# Nanobody variants against a TfoX N-terminal domain-containing protein

Target, a TfoX N-terminal domain-containing protein: MKIPHPEKESMDFFQSLVPEDTRVTVRPMFGNISAFVNGNMFFGLFGNDLFLRLSDEDRKGLLRNKGASVLEPMKGRPMKDYVVVPKAWRDRPETVSSWITKALEWSSKLPPKKTKK

Starting nanobody, numbered sequentially rather than by an antibody scheme: EVQLVESGGGVVQPGGSLRLSCAASGFPVSRLYMYWYRQAAGIERELIASIDDDGDTKYVDSVKGRFTISRDNSENTMYLQMNSLRAEDTGLYYCAAWKQLTPLTGEFYWGQGTLVTVSS

Predicted starting complex, target first:
């Protein structure tokens, strides 16, 4: 499995969209950068791909969009609940932000995890 | 400002070993997330190993069992012990670190790299 480091442009875009919420922290996870609530990852980068963790209903809704895909860092092993937003949404930050809000609210209801790492 | 300087690269035969060092200055390694990346010619650099601020380590499958990442907080230095080296391990090895600035922000820092050549 190859884990490329995100480009500066992708890092800047990710950072511009992180919710300003006292429950949220941002830290790397095995070379990628991600946002967490109560220790649960909900928004992040894998290489230059932005991904979200969503409820099953919202995941299916996002996947209906052209260019959306399942997050699959290891070939043949997709990550449940995780979706990659379309690359075209780089021009539509308000759209991405609305989906990030859905991801944050969903993940905030999950059982807490260890918040450091 | 965090500065990272790699050393320990060289030429080694297949099956051999090398130990890379990443000397950090400007911030304690015990408070950094640190990484080793490698870059073969014509390929984008790839993560191979990480050590977080709690000392938890992770490896990609291609190096697991052969490489060991570690750090010595008193020397402010991270290491990569590379054993059972193979030709495909040849490349430029970079040290990297993430410094947390606020709960929501941080910065990546990079060294210049040290060259490892595995050839018979």
């Amino acid at each position: 499995m190859k884990i490329p480091h995100p480009e500066k442009e992708s890092m800047d875009f990710f950072q511009s969209l992180v919710p300003e919420d006292t429950r949220v922290t941002v830290r790397p996870m095995f070379g990628n950068i991600s946002a967490f609530v109560n220790g649960n990852m909900f928004f992040g980068l894998f290489g230059n791909d932005l991904f979200l963790r969503l409820s099953d209903e919202d995941r299916k809704g996002l996947l209906r969009n052209k260019g959306a895909s399942v997050l699959e860092p290891m070939k043949g092993r997709p990550m449940k609940d995780y979706v990659v937003v379309p690359k075209a949404w780089r021009d539509r930050p308000e759209t991405v932000s609305s989906w990030i809000t859905k991801a944050l609210e969903w993940s905030s209801k999950l059982p807490p995890k260890k918040t450091k790492k | 400002e965090v500065q990272l300087v790699e050393s320990g690269g060289g030429v080694v035969q297949p099956g051999g070993s090398l130990r890379l060092s990443c000397a950090a200055s400007g911030f304690p390694v015990s408070r950094l997330y640190m990484y080793w990346y490698r870059q073969a010619a014509g390929i984008e650099r790839e993560l191979i190993a990480s050590i977080d601020d709690d000392g938890d380590t992770k490896y990609v499958d291609s190096v697991k069992g052969r490489f060991t990442i570690s750090r010595d907080n008193s020397e402010n230095t991270m290491y990569l012990q590379m054993n059972s080296l193979r030709a495909e391990d040849t490349g430029l090895y970079y040290c990297a670190a993430w410094k947390q600035l606020t709960p929501l922000t941080g910065e990546f820092y990079w060294g210049q790299g040290t060259l490892v050549t595995v050839s018979s």

None of these binders was made or assayed, and all structures and binding effects are predictions.

## Y59W

The CDR2 swap Y59W scored about level with the starting sequence, which remained the parent. Tyr59 only grazed the target's Phe30, and the larger tryptophan ring did no more.

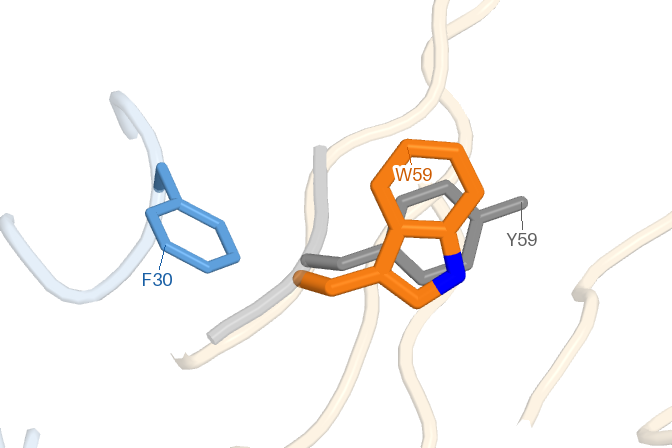
Y59W beside target Phe30, with the old side chain gray, the new one orange and target residues blue. Each close-up shows one of several predicted models, with close polar atoms joined by dashes; the description keeps to bonds found in a majority of the models.

## P103K and L104R

Together, the CDR3 swaps P103K and L104R gave a predicted gain, and this variant became the parent sequence. Lys103 kept proline's backbone-to-backbone hydrogen bond with target Val26, while also resting against Thr25 and bonding to the backbone of Thr22. Arg104 preserved leucine's contacts with target Gln15 and Val24, and added packing on Val18 and a hydrogen bond to the Asp21 backbone. Long side chains that donate hydrogen bonds may suit this exposed backbone, but the variant did not separate the two swaps.

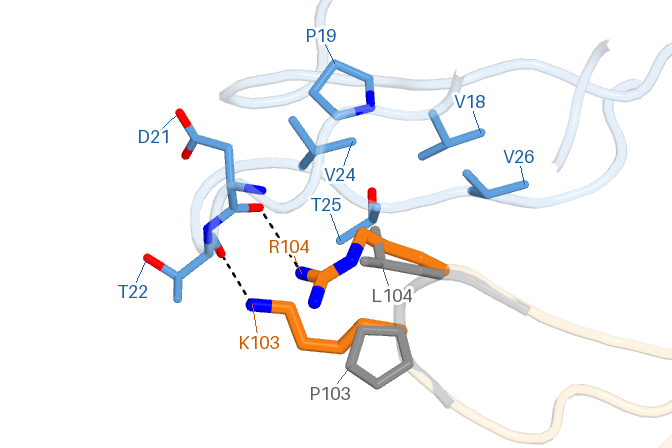
P103K and L104R with target Val18, Asp21, Thr22, Val24, Thr25 and Val26.

## T105N

T105N made no appreciable difference to the score and was dropped. In CDR3, Thr105 lay at the fringe of target Gln15, and asparagine, another small polar residue, merely brushed Gln15 and Val26.

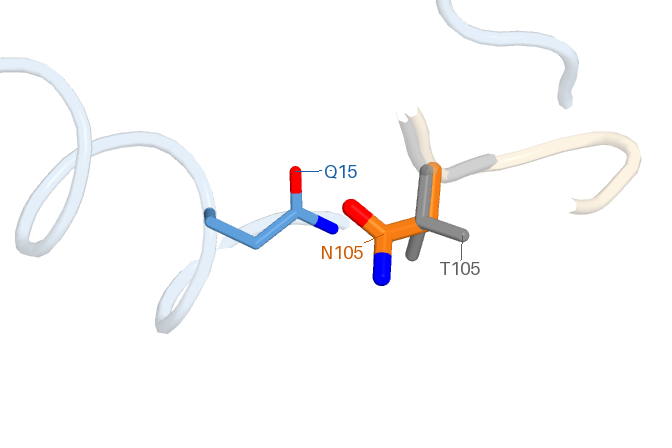
T105N near target Gln15.

## W98R and K103T

The variant with W98R and K103T, both in CDR3, was far inferior by the score and was discarded. In the parent sequence, Trp98 lay against target Pro28 and Ile33, and Lys103 met Thr22, Thr25 and Val26. The variant could not be placed reliably on the target, so its contacts were unknown. Putting a charge where an aromatic ring had covered nonpolar residues was a plausible cause, although K103T could have contributed.

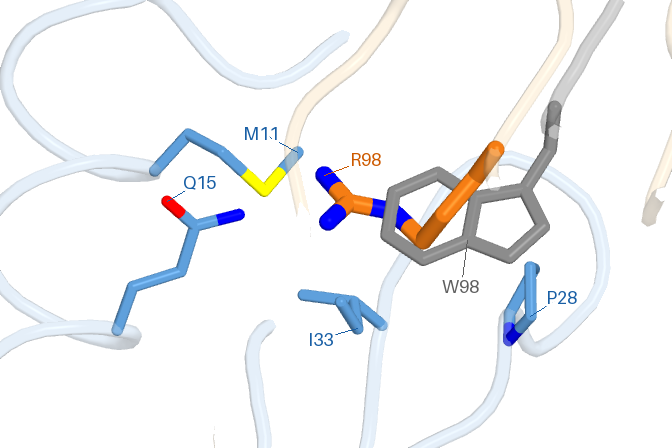
W98R with target Met11, Gln15, Pro28 and Ile33.

## R104Q

R104Q was neutral by the score, so arginine stayed. Glutamine held on to target Gln15, Val18 and the Asp21 backbone, and exchanged packing on Val24 for a hydrogen bond to its backbone. This suggested that a long polar side chain served here even without a positive charge.

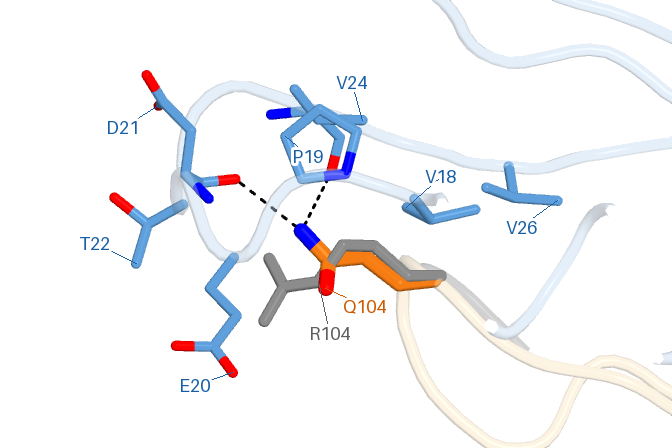
R104Q with target Val18, Asp21, Val24 and their neighbors.

## D56E and K58H

Pairing D56E with K58H in CDR2 brought neither a predicted gain nor a loss, and neither swap was kept. Asp56 had no consistent partner, whereas the longer Glu56 formed a salt bridge with target Lys116. His58 leaned on target Phe30 as lysine had. Exposed salt bridges often add little because water competes for both charges, which may have applied here.

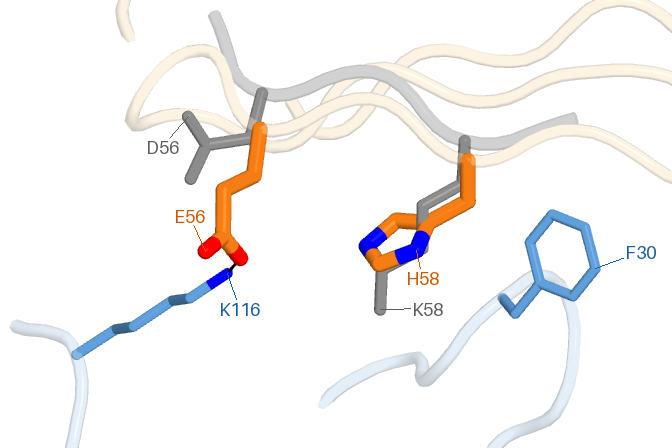
D56E and K58H with target Phe30 and Lys116.

## Y35F

Y35F, in CDR1, was superior by the score and joined the parent sequence. Both rings sat against target Pro28, so the contacts did not account for the difference. One possibility is that removing the hydroxyl avoided burying a polar group beside the nonpolar proline ring.

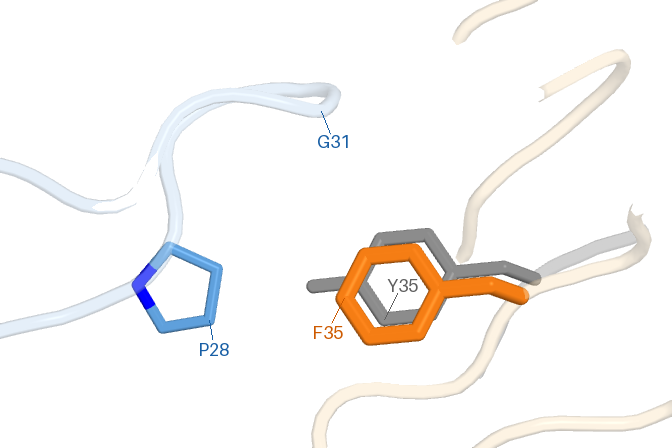
Y35F with target Pro28 and Gly31.

## F35Y and K103R

Combining F35Y with K103R produced a predicted loss, leaving the parent sequence unchanged. Tyr35 still met target Pro28, and Arg103 reproduced lysine's contacts with Thr22, Thr25 and Val26. Elsewhere, binder Arg104 picked up target Glu20, and binder Phe108 lost Ile33. The restored hydroxyl was the likelier cause, since removing it alone had helped, but K103R was not tried separately.

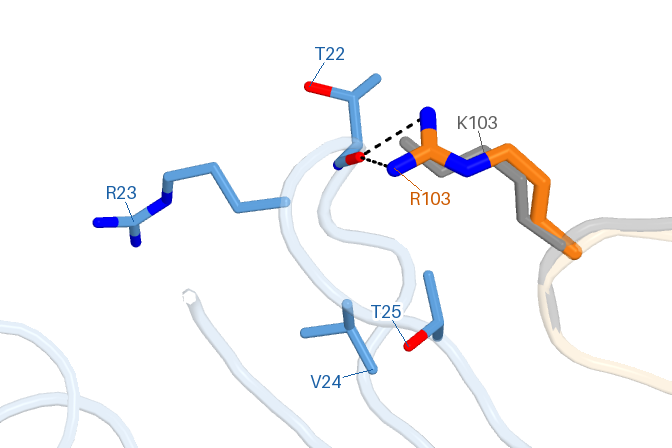
K103R with target Thr22, Arg23, Val24 and Thr25.

## Y33F and W98Y

With Y33F in CDR1 and W98Y in CDR3, the score was essentially unchanged, and the pair was not adopted. Phe33 covered target Arg27 and Pro28 as tyrosine had, and Tyr98 took over tryptophan's packing on target Pro28 and Ile33. Binder Phe35 gained contact with Gly31, while Phe108 parted from target Ile33. Both swapped positions appeared to accept another aromatic ring.

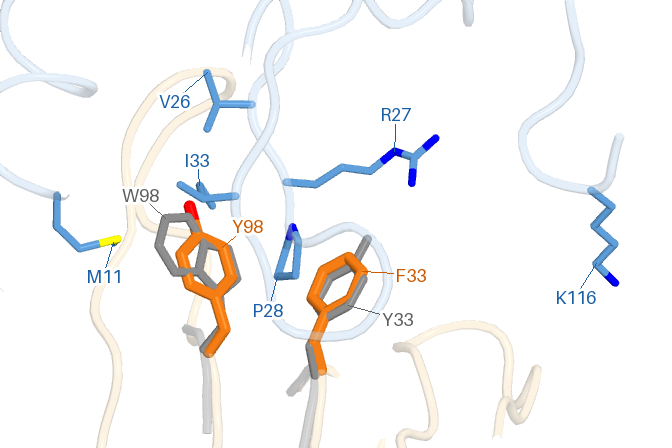
Y33F and W98Y with target Met11, Val26, Arg27, Pro28 and Ile33.

## D52Q and Q100W

D52Q in CDR2 with Q100W in CDR3 was inferior by the score and was set aside. Neither residue at position 52 engaged the target consistently. Trp100 retained glutamine's hydrogen bond to the target's Val26 backbone and added packing on Arg27.

Binder Asp54 reached target Lys116, and the backbone bond to target Gln15 passed from Arg104 to Gly106. Binder Leu47 and Phe108 lost packing on Ile3 and Ile33, respectively. The bulky indole may have shifted the binder's seating, though its effect was not isolated.

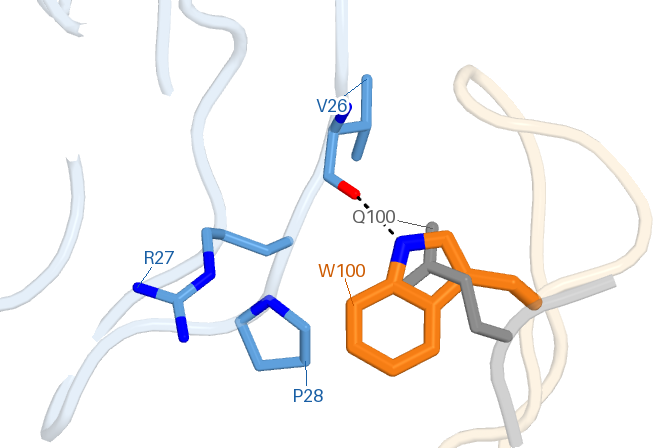
Q100W with target Val26, Arg27 and Pro28.

## F108L

A predicted gain followed the CDR3 swap F108L, which was carried forward. Phe108 had pressed against target His5, Met11 and Ile33, whereas leucine only skimmed Pro6 and Met11. Binder Arg104 lost its backbone bond to Gln15, but framework Arg45 now packed against target His5 and hydrogen-bonded to it, including backbone to backbone. The smaller side chain may have let the target's N-terminal segment settle against the framework.

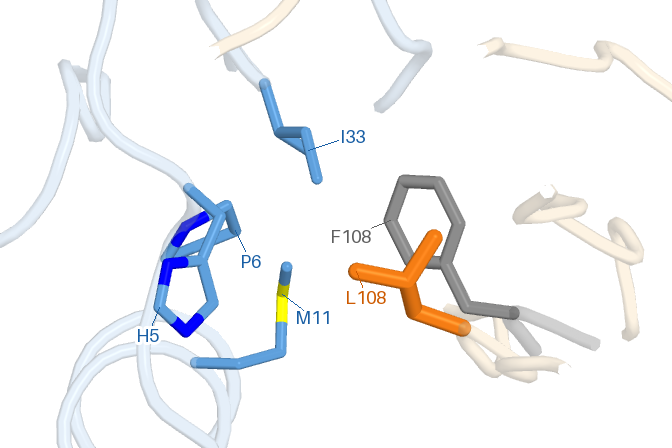
F108L with target His5, Pro6, Met11 and Ile33.

## G106Q

G106Q caused a large predicted loss, and glycine was retained in CDR3. Gly106 had bonded to target Gln15 through its backbone, while glutamine also bonded to Gln15 and reached Ile33. Binder Tyr33 and Phe35 gained contact with target Met29, and binder Tyr37 bonded to His5.

However, binder Arg45 lost its packing and a hydrogen bond with His5, and Trp98 lost target Val26. The loop may need glycine's small size or flexibility, for which the new contacts did not compensate.

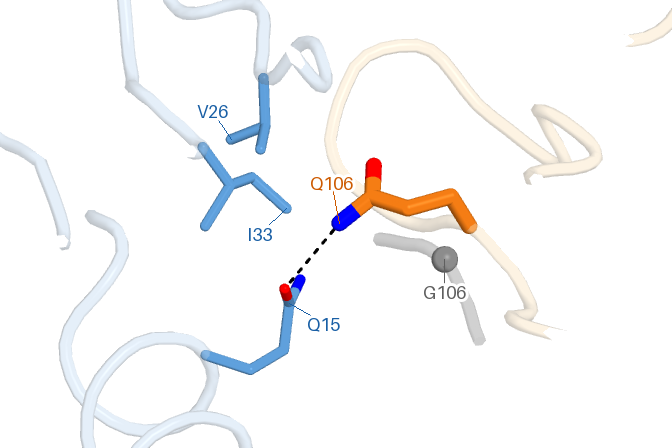
G106Q with target Gln15, Val26 and Ile33.

## K58E

The charge reversal K58E scored on a par with the parent sequence and was not kept. Glutamate lay against target Phe30 just as lysine had, suggesting that the carbon chain mattered more than the charge. Binder Phe35 and Glu44 gained contacts with Gly31 and Pro4, respectively, while Asp54 lost target Lys117.

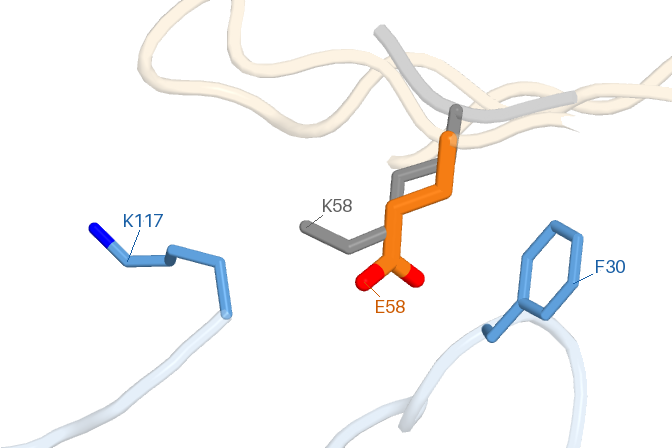
K58E with target Phe30 and Lys117.

## K103D

K103D left the score about where it was, so lysine remained. Aspartate gave up the contacts with target Thr22 and Thr25 but preserved the backbone pairing with Val26. Binder Asp53 gained a salt bridge to target Lys117, and Arg104 bonded to the target's Val24 backbone. Either these compensated, or position 103 contributed mainly through its backbone.

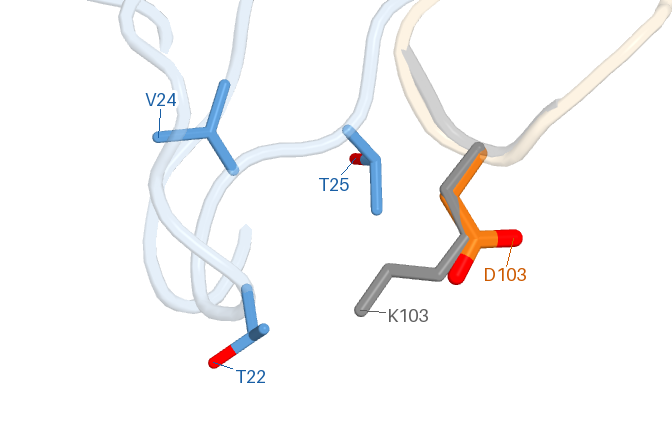
K103D with target Thr22, Val24 and Thr25.

## K58R and K103P

The variant carrying K58R and K103P roughly tied with the parent sequence and did not replace it. Arg58 stayed on target Phe30, and Pro103 kept only the backbone bond with target Val26. Binder Arg104 added packing on Asp21 and a bond to the Val24 backbone, Phe35 met target Gly31, and Asp54 lost target Lys117. That proline could return suggested that L104R supplied much of the earlier predicted gain, although the surrounding sequence now differed.

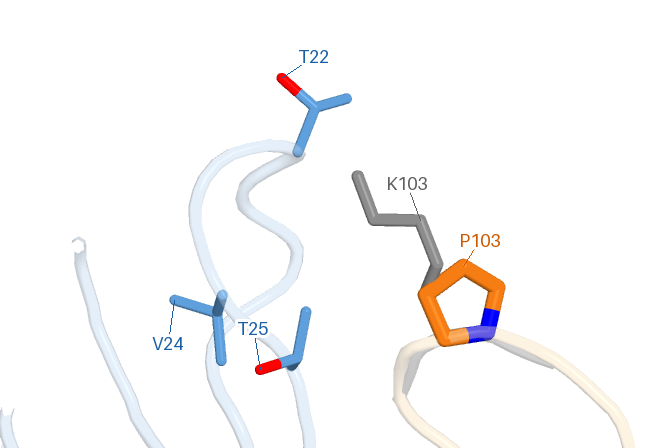
K103P with target Thr22, Val24 and Thr25.

## Q100M

Q100M was inferior by the score and was rejected. Methionine rested against target Arg27 but could not replace the hydrogen bond from glutamine's amide to the Val26 backbone. Binder Trp98 and Asp54 also lost contact with Val26 and Lys117, respectively. The slim polar side chain probably helped position CDR3 along the target strand.

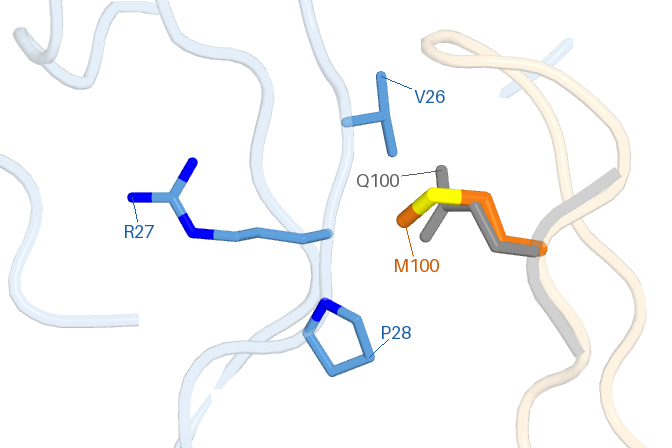
Q100M with target Val26, Arg27 and Pro28.

## The resulting design

The best design carried Y35F, P103K, L104R and F108L, and was far superior to the start by the score, with a confidently modelled interface.

Its sequence: EVQLVESGGGVVQPGGSLRLSCAASGFPVSRLYMFWYRQAAGIERELIASIDDDGDTKYVDSVKGRFTISRDNSENTMYLQMNSLRAEDTGLYYCAAWKQLTKRTGELYWGQGTLVTVSS

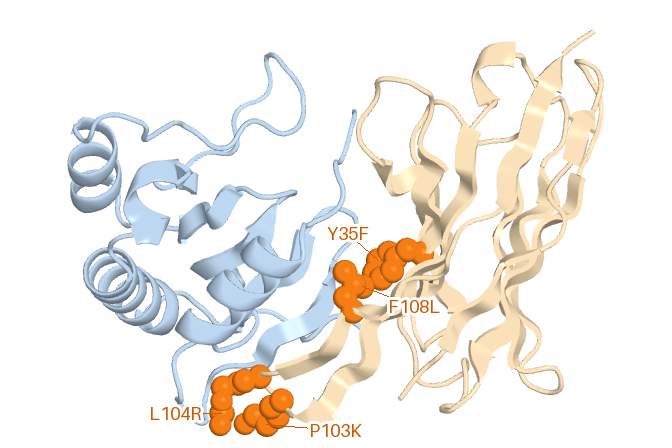
The whole complex, with the target pale blue, the binder pale orange and the side chains that differ from the start as orange spheres.

## What the predictions favored

The predictions favored aromatic rings at binder positions 33, 35 and 98 around target Pro28, with phenylalanine preferred at 35. Along the target backbone from Asp21 to Val26, they favored glutamine at binder position 100, backbone pairing at 103 and a long hydrogen-bond donor, arginine or glutamine, at 104. Binder Gly106 held target Gln15 through its backbone.

Framework Tyr37, Arg45, Glu46, Leu47 and Trp110 held the target's N-terminal segment, apparently helped by the smaller leucine at 108. Binder Leu47, Ser50, Lys58 and Val60 surrounded target Phe30. Charge mattered little at binder positions 58, 103 and 104.

The swaps to avoid were G106Q, Q100M and a return to Tyr35 or Phe108. Arginine at 98 and tryptophan at 100 were also suspect, though each was tried only alongside another swap. Extra contacts alone did not ensure better predicted binding, particularly when existing ones were disturbed.